The target was a sensor histidine kinase from Thermodesulfobacteriota, possibly a single domain of it: MAEVKDYITGKICRDIEQTFAILEKTKDPLPGSPIGLAIAKKIKKLHPRKITIEEAVTLIQDAQKCAAGRRVCDEVHPDSKYAESVFLDELAEGLVDVGKARYVTCEEAKETLEKYWQGPLVVTSVSGKYMEICRTFPKNCIYWNLEKHKLPCIER

The starting design was an 82-residue minibinder: SRREELLNFIEFMLELGEDLLEDYPEELSPEERDILAFAMRFMRRLMRRLQGGEDFTDEEYDRYYNQIIDFVRDFDREWRRR

In silico complex, binder last:
């Protein structure tokens, strides 16, 4: 399971980078192998779920704190179409404290999810709670890339 | 730095190996267990050397990285023989 500290220390970003490296350097199919299953299980602990903008707005409205900032995958693949992630509550606070995000109002959070690239929205569970809303860029998103390698991780 | 990169890779791979042993202990053949055990011992020793301040040439960093990748390939090859 992802924790707020994993975002602050950069472990999430490093795990994403290492997963891409394994996918690129192993030429044999990973589906069905123990390595592929372990990778999928590791990413499934993030409980990624595709959501609608209406669901994202509900999460934002229910949050105590909202922040906006750079998507985690953009640290690994800087050539994505520009968008921002919205971070909620304890994750928002943690990322603002280390300068990786800025506090925003609920209306500003909604606006940033609509203002730029409007790719599929995926939420990530952090410390047992959905606290990251990402406008994913499928080409560079680990979740969508695992789907392409037949290692599905995205929940309905 | 090259040291930090290899440490991060080792940490990731050890977590993956520990997950395999925790979740699929009875699914691994004796040969697969031997490859995994050797790889994890190798990586733990290497991690301790790096954490202890040891540094390597760029060629040595590449060699260690490739050795770890080779363990992944050996494990996958053994799995496929079943």
């Amino acid at each position: 399971m992802a924790e707020v500290k994993d975002y602050i220390t950069g472990k999430i970003c490093r795990d994403i980078e290492q997963t891409f490296a394994i996918l690129e350097k192993t030429k044999d199919p990973l589906p069905g192998s123990p390595i592929g299953l372990a990778i999928a299980k590791k990413i499934k602990k993030l409980h990624p779920r595709k959501i609608t903008i209406e669901e994202a707005v509900t999460l934002i409205q229910d949050a105590q704190k909202c922040a906006a900032g750079r998507r985690v995958c953009d640290e690994v693949h800087p050539d994505s179409k520009y968008a921002e992630s919205v971070f909620l509550d304890e994750l928002a606070e943690g990322l603002v404290d280390v300068g990786k995000a800025r506090y925003v109002t609920c209306e500003e959070a909604k606006e940033t999810l609509e203002k730029y690239w409007q790719g599929p929205l995926v939420v990530t569970s952090v410390s047992g709670k959905y606290m990251e809303i990402c406008r994913t860029f499928p080409k560079n998103c680990i979740y969508w890339n695992l789907e392409k390698h037949k290692l599905p991780c995205i929940e309905r | 730095s090259r040291r930090e990169e290899l440490l991060n890779f080792i940490e990731f791979m050890l977590e993956l190996g520990e997950d395999l042993l925790e979740d699929y202990p009875e699914e691994l053949s004796p040969e697969e267990r031997d490859i995994l055990a050797f790889a994890m011992r190798f990586m733990r020793r290497l991690m301790r050397r790096l954490q202890g301040g040891e540094d390597f040439t760029d060629e040595e960093y590449d060699r260690y990285y490739n050795q770890i990748i080779d363990f992944v390939r050996d494990f996958d090859r053994e799995w496929r023989r079943r």

The site comprised two helical stretches of the target and the loop between them. It combined nonpolar residues (Ile22, Pro34, Ile35, Leu37, Ala38, Ile39) with charged ones, including Lys11, Asp15, Lys25, Asp28, Lys41 and Lys42. The binder met it mainly through helices 1 and 3. All structures and outcomes here were computed, and nothing was measured experimentally.

## Variant 1: Phe12Tyr/Trp79Tyr

Phe12Tyr/Trp79Tyr ranked higher than the starting design. In helix 1, Tyr12 kept the packing against target Asp15, Gln18 and Lys42, and exchanged contact with Ile22 for a hydrogen bond to Thr19. In helix 3, Tyr79 still covered target Ser33 and Pro34 and added a hydrogen bond to the Gly32 backbone. Rings bearing a hydroxyl seemed to suit these partly polar surfaces, though either mutation could have driven the gain. Both were carried forward.

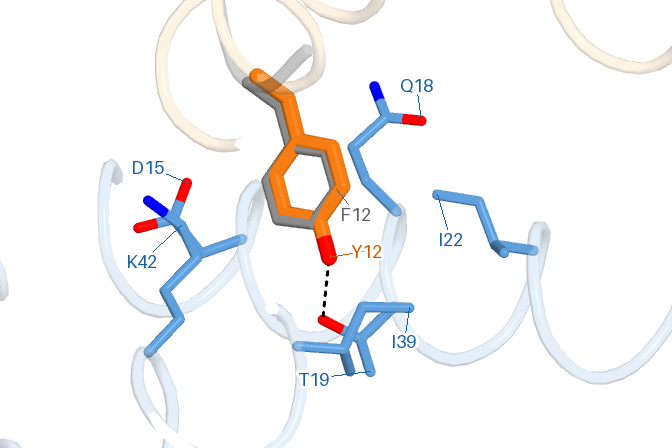
Phe12Tyr near target Asp15, Gln18, Thr19 and Lys42, with the old side chain gray, the new one orange and target residues blue. Here and below, any dashes link polar atoms that lie close in one sampled model; the text follows the consensus of the predictions, so the two can differ.

## Variant 2: Tyr12Arg/Glu32Leu/Tyr65Glu

Tyr12Arg/Glu32Leu/Tyr65Glu ranked far lower than the best design so far. Arg12 traded the hydrogen bond to target Thr19 for one to the Ile39 backbone and brought positive charge close to Lys42. That repulsion may have outweighed the new salt bridge from Glu65 to target Lys25. Leu32, in helix 2, made no lasting contact.

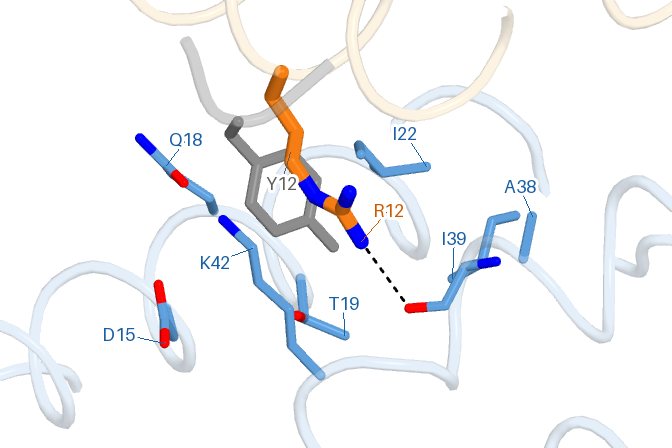
Tyr12Arg among target Gln18, Ile22, Ile39 and Lys42.

## Variant 3: Leu16Asn/Tyr65Asp/Asp76Thr

With Leu16Asn/Tyr65Asp/Asp76Thr, predicted affinity was much lower, and the binder could not be placed reliably. Leu16 had sat among target Ile35, Ala38, Ile39 and Lys42, and Tyr65 against target Lys25, while Asp76 had made little contact. A polar amide in leucine's largely nonpolar niche was one plausible cause.

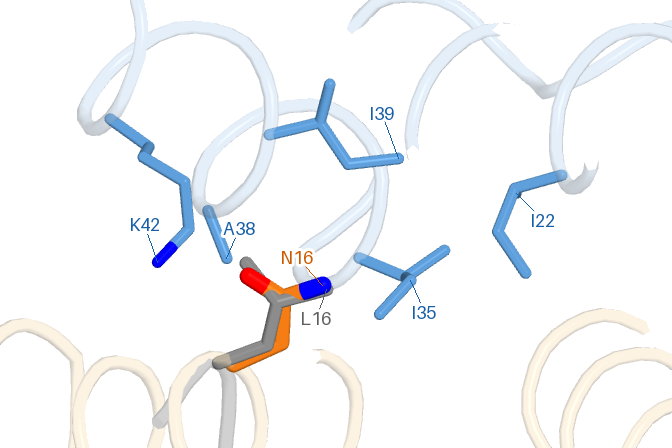
Leu16Asn beside target Ile35, Ala38 and Ile39.

## Variant 4: Phe9Ile/Tyr79Glu

Phe9Ile/Tyr79Glu left the ranking about unchanged and was not kept. Ile9 only grazed target Gln18 and Ile22, where phenylalanine had packed. Glu79 lost the hydrogen bond to target Gly32 but stayed against Ser33 and Pro34, so neither original ring appeared essential.

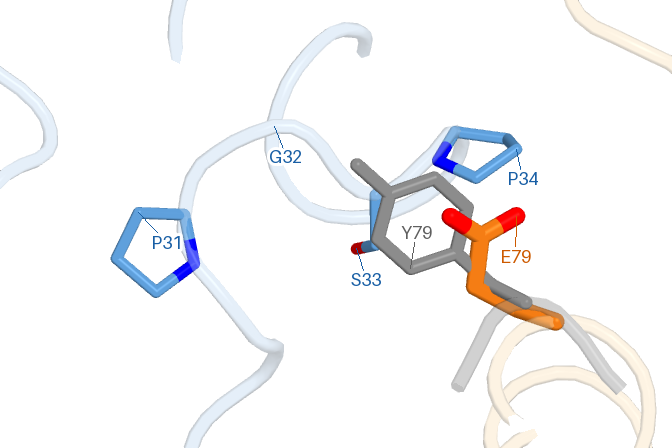
Tyr79Glu beside target Gly32, Ser33 and Pro34.

## Variant 5: Glu5His/Glu15Gln

Glu5His/Glu15Gln was computed to be unfavorable. Position 5 stayed at the fringe of the interface. Glu15 had formed salt bridges with target Lys11 and Lys42, which neutral glutamine could not retain. Those attractions probably mattered more than relief from the nearby negative charge of target Asp15.

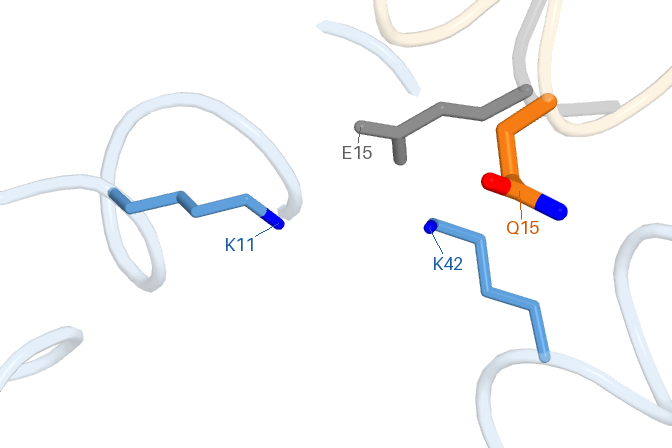
Glu15Gln with target Lys11 and Lys42.

## Variant 6: Leu20Arg/Leu28Val

Under Leu20Arg/Leu28Val, the modelled interface deteriorated. Both leucines, one in helix 1 and one in the following loop, had rested on target Pro34. Charged Arg20 hardly reached it and the shorter Val28 lost contact, suggesting that the proline ring favored nonpolar cover.

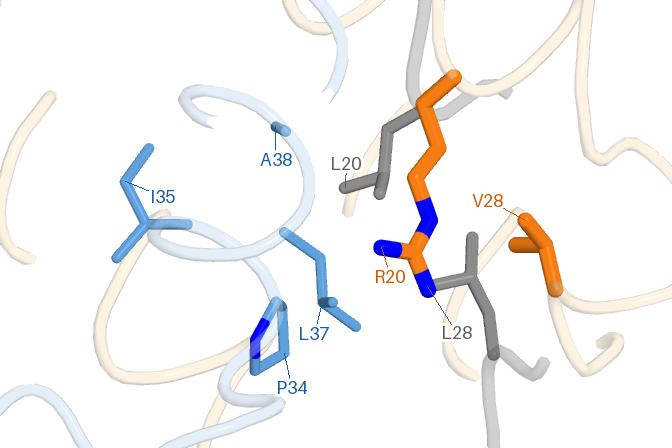
Leu20Arg/Leu28Val around target Pro34, Ile35 and Ala38.

## Variant 7: Tyr24Phe/Asp76Leu

Tyr24Phe/Asp76Leu raised the predicted affinity. In the binder's loop, Tyr24 had leaned on target Leu37, whereas Phe24 also reached Ala38 and Lys41. Asp76 had only brushed the target, but Leu76 settled against its Thr26, Leu30 and Ile35. Both mutations removed polar groups that are costly to bury, which probably allowed closer packing. Both were kept.

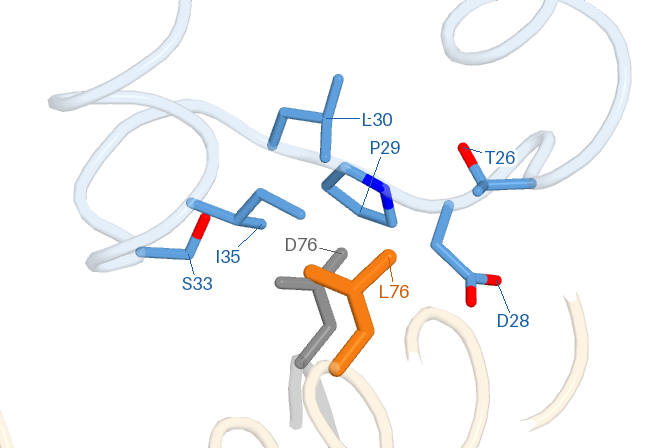
Asp76Leu among target Thr26, Leu30 and Ile35.

## Variant 8: Asn8Gln/Tyr65Trp

Asn8Gln/Tyr65Trp ranked worse. Gln8 lay against target Arg14 just as asparagine had, while Trp65 replaced tyrosine's packing on target Lys25 with glancing contacts to Gln18 and Lys25. Binder Asp19 also lost its salt bridge to target Lys45. The cost could not be assigned to either mutation alone.

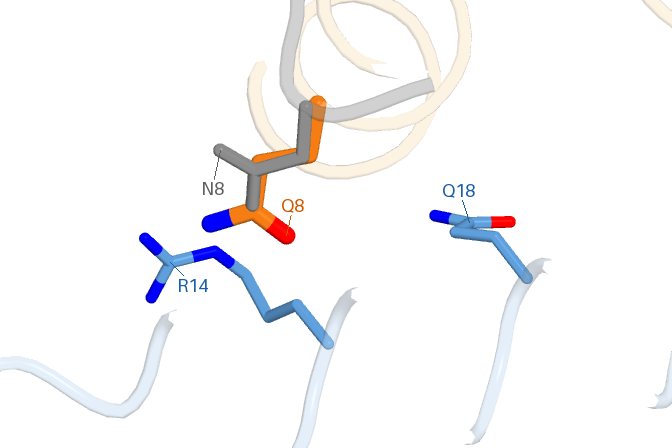
Asn8Gln near target Arg14 and Gln18.

## Variant 9: Glu15Gly/Leu76Arg

Glu15Gly/Leu76Arg lowered the predicted affinity sharply. Gly15 gave up the salt bridges to target Lys11 and Lys42, and glycine also tends to destabilize helices. Arg76 hydrogen-bonded to the backbone of target Asp28, apparently a poor exchange for leucine's packing on Thr26, Leu30 and Ile35.

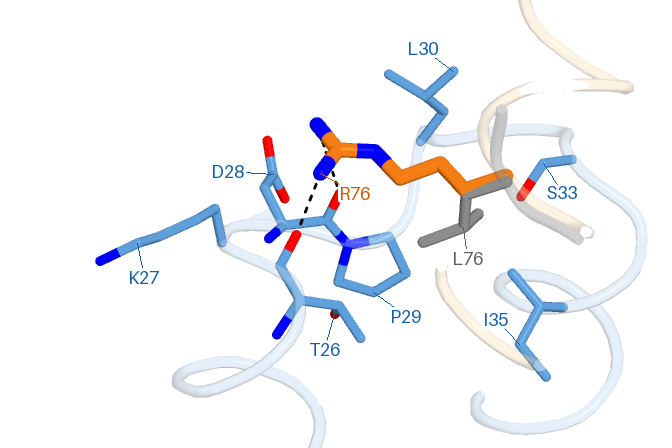
Leu76Arg near target Thr26, Asp28, Leu30 and Ile35.

## Variant 10: Leu20Pro/Tyr65Phe/Phe75Lys

With Leu20Pro/Tyr65Phe/Phe75Lys, the modelled interface deteriorated greatly. Leu20 had covered target Pro34 and Ala38, and Phe75 target Pro34 and Ile35, but neither replacement held any contact. Phe65 only skimmed target Lys25. Uncovering the nonpolar patch was a likely cost, and proline may also have distorted helix 1.

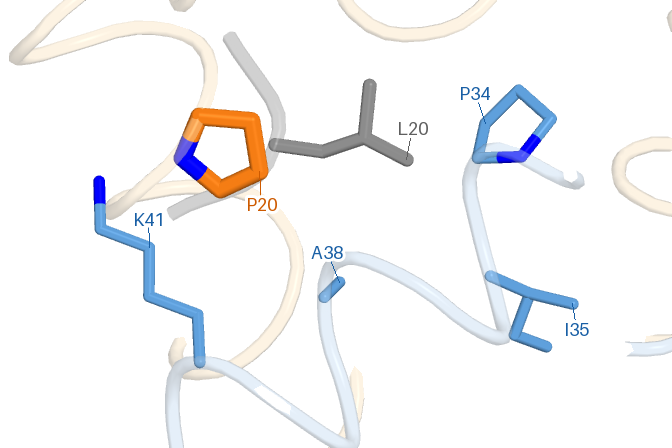
Leu20Pro opposite target Pro34, Ile35 and Ala38.

## Variant 11: Asp23Arg/Ile69Trp

Asp23Arg/Ile69Trp ranked lower. Trp69 extended isoleucine's contact with target Lys25 to Ala21 and Ile22, but Arg23 put a positive charge beside target Lys41. Binder Phe9, Leu16 and Phe24 each lost some packing, so repulsion or a shifted fit may have outweighed the added surface.

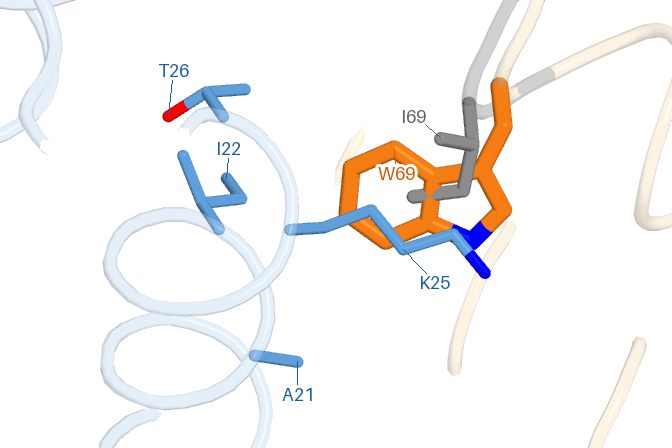
Ile69Trp against target Ala21, Ile22 and Lys25.

## Variant 12: Glu5Thr/Arg73Asp

Glu5Thr/Arg73Asp was computed to be favorable, and both mutations were retained. Thr5, like glutamate, scarcely met target Gln18. In helix 3, Arg73 had hydrogen-bonded to the backbone of target Lys25; Asp73 instead bonded to that of target Lys27 and packed against Thr26 and Lys27. The short side chain may have fitted this loop well enough to offset the like charge of target Asp28.

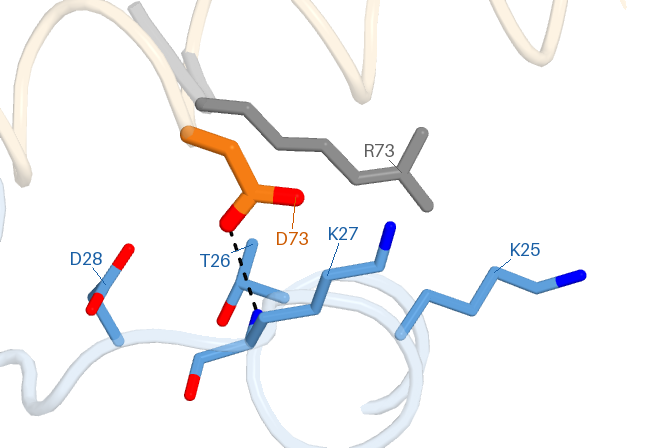
Arg73Asp along target Lys25, Thr26, Lys27 and Asp28.

## Variant 13: Leu20Ala/Ile69Phe

Leu20Ala/Ile69Phe ranked far worse than the best design so far. Alanine was too short to maintain leucine's packing on target Pro34, Ile35 and Ala38. Phe69 gained target Ala21 and Ile22, as tryptophan had, and again binder Phe9 and Leu16 lost contacts. This hinted that a ring at position 69 disturbed the surrounding fit.

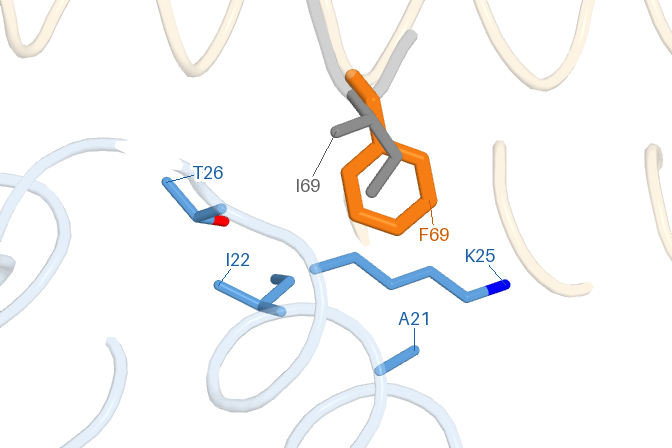
Ile69Phe against target Ala21, Ile22 and Lys25.

## Variant 14: Asp19Trp/Phe24Glu/Tyr65Asp

For Asp19Trp/Phe24Glu/Tyr65Asp, predicted affinity was far lower. Trp19 gained packing on target Lys42 and Lys45, but Glu24 abandoned target Leu37 and Ala38, and Asp65 lost target Lys25. Neither new carboxylate formed a salt bridge, so opposite charge alone seemed a poor substitute for rings lying along the lysines.

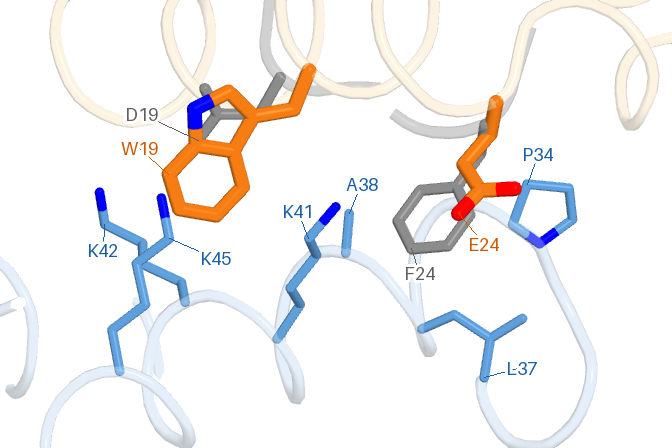
Asp19Trp/Phe24Glu near target Leu37, Ala38, Lys41, Lys42 and Lys45.

## Variant 15: Tyr12Arg/Phe24Leu

Tyr12Arg/Phe24Leu ranked lower. This time Arg12 formed a salt bridge with target Asp15, but it approached Lys11 and Arg14 and again lacked the hydrogen bond to Thr19. In both variants, arginine here met positive neighbors, a likely penalty. Leu24 kept target Leu37 and Ala38 but lost Lys41.

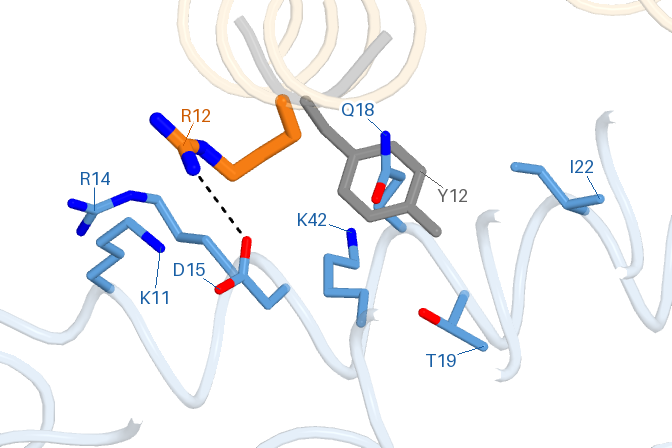
Tyr12Arg among target Lys11, Arg14, Asp15 and Gln18.

## Variant 16: Val72Tyr/Phe75Trp

Val72Tyr/Phe75Trp was computed to be strongly unfavorable. Both helix 3 positions still touched target Ile35, but Tyr72 shifted from target Thr26 to Lys25, and Trp75 lost target Pro34. Binder Asp73 also lost its hydrogen bond. The larger side chains probably crowded a face that already fitted closely.

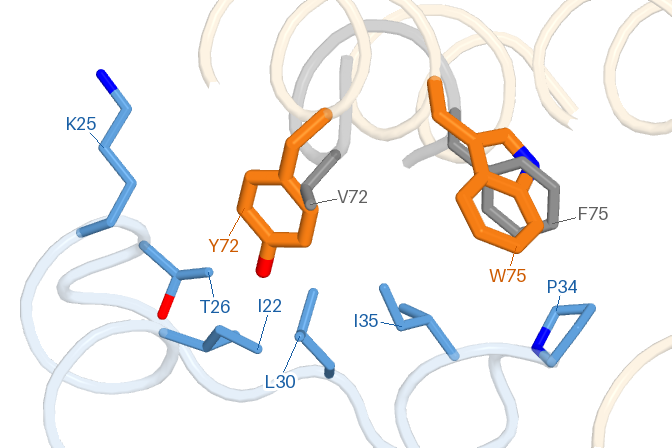
Val72Tyr/Phe75Trp facing target Lys25, Thr26, Pro34 and Ile35.

## Variant 17: Asn8Trp/Tyr12Gln

Asn8Trp/Tyr12Gln ranked far lower, with no trustworthy arrangement of the complex from which to read new contacts. Asn8 had touched target Arg14, and Tyr12 had combined packing with a hydrogen bond to target Thr19. Losing that ring, adding bulk at position 8, or both could have been responsible.

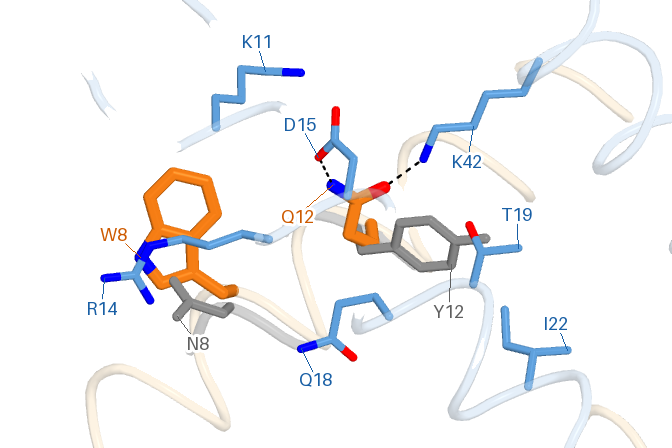
Asn8Trp/Tyr12Gln near target Arg14, Asp15, Gln18 and Thr19.

## Variant 18: Phe9Ile/Phe38Tyr/Tyr65Trp

With Phe9Ile/Phe38Tyr/Tyr65Trp, the modelled interface improved, and all three were kept. Ile9 retained target Gln18 but lost Ile22, and binder position 38, in helix 2, remained out of contact. Trp65 added target Ala21 to the packing on Lys25. The broader ring may have helped, but it had packed poorly in variant 8, so any benefit seemed to depend on context.

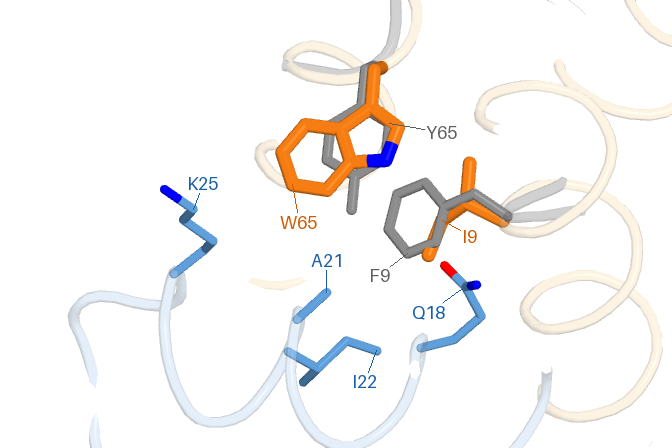
Phe9Ile/Tyr65Trp beside target Gln18, Ala21, Ile22 and Lys25.

## Variant 19: Glu15Leu/Leu76Tyr/Arg80His

Glu15Leu/Leu76Tyr/Arg80His ranked much worse and left the binder's placement uncertain. It removed the charges pairing Glu15 with target Lys11 and Lys42, and Arg80 with target Asp28. Tyrosine may also have been too large for leucine's place beside target Leu30 and Ile35.

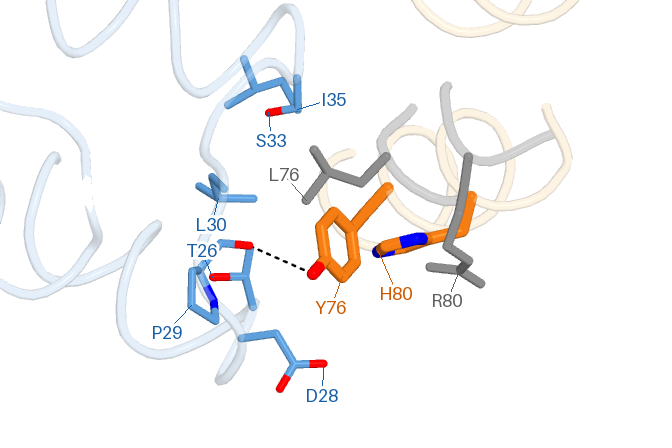
Leu76Tyr/Arg80His near target Thr26, Asp28, Leu30 and Ile35.

## The final design

Variant 18 was the best overall, ranking far higher than the start, with a confidently predicted interface. It carried Glu5Thr/Phe9Ile/Phe12Tyr/Tyr24Phe/Phe38Tyr/Tyr65Trp/Arg73Asp/Asp76Leu/Trp79Tyr.

Its sequence was: SRRETLLNIIEYMLELGEDLLEDFPEELSPEERDILAYAMRFMRRLMRRLQGGEDFTDEEYDRYWNQIIDFVDDFLREYRRR

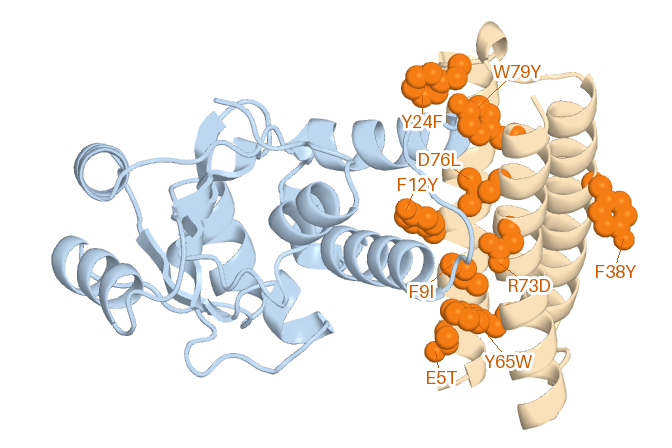
The final complex, with the target pale blue, the binder pale orange and side chains that differ from the start as orange spheres.

## What this target wanted

Because mutations always came in groups, preferences at single positions remained inferences. The predictions favored nonpolar cover over target Pro34, Ile35 and their neighbors: leucines at binder positions 16, 20, 28 and 76, phenylalanines at 24 and 75, and a compact valine at 72.

Around that core, they favored Tyr12 hydrogen-bonding to target Thr19, Glu15 pairing with target Lys11 and Lys42, and Asp73 meeting the backbone of target Lys27. Binder Asp23 and Arg80 complemented target Lys41 and Asp28, respectively. Tyrosine or, in some contexts, tryptophan suited binder position 65 beside target Lys25, while binder positions 9 and 79 appeared more tolerant.

The predictions argued against polar or shortened side chains in the core, arginine at binder positions 12 or 23 near the target's lysines, loss of the negative charge at 15, and extra bulk at 69, 72 or 75.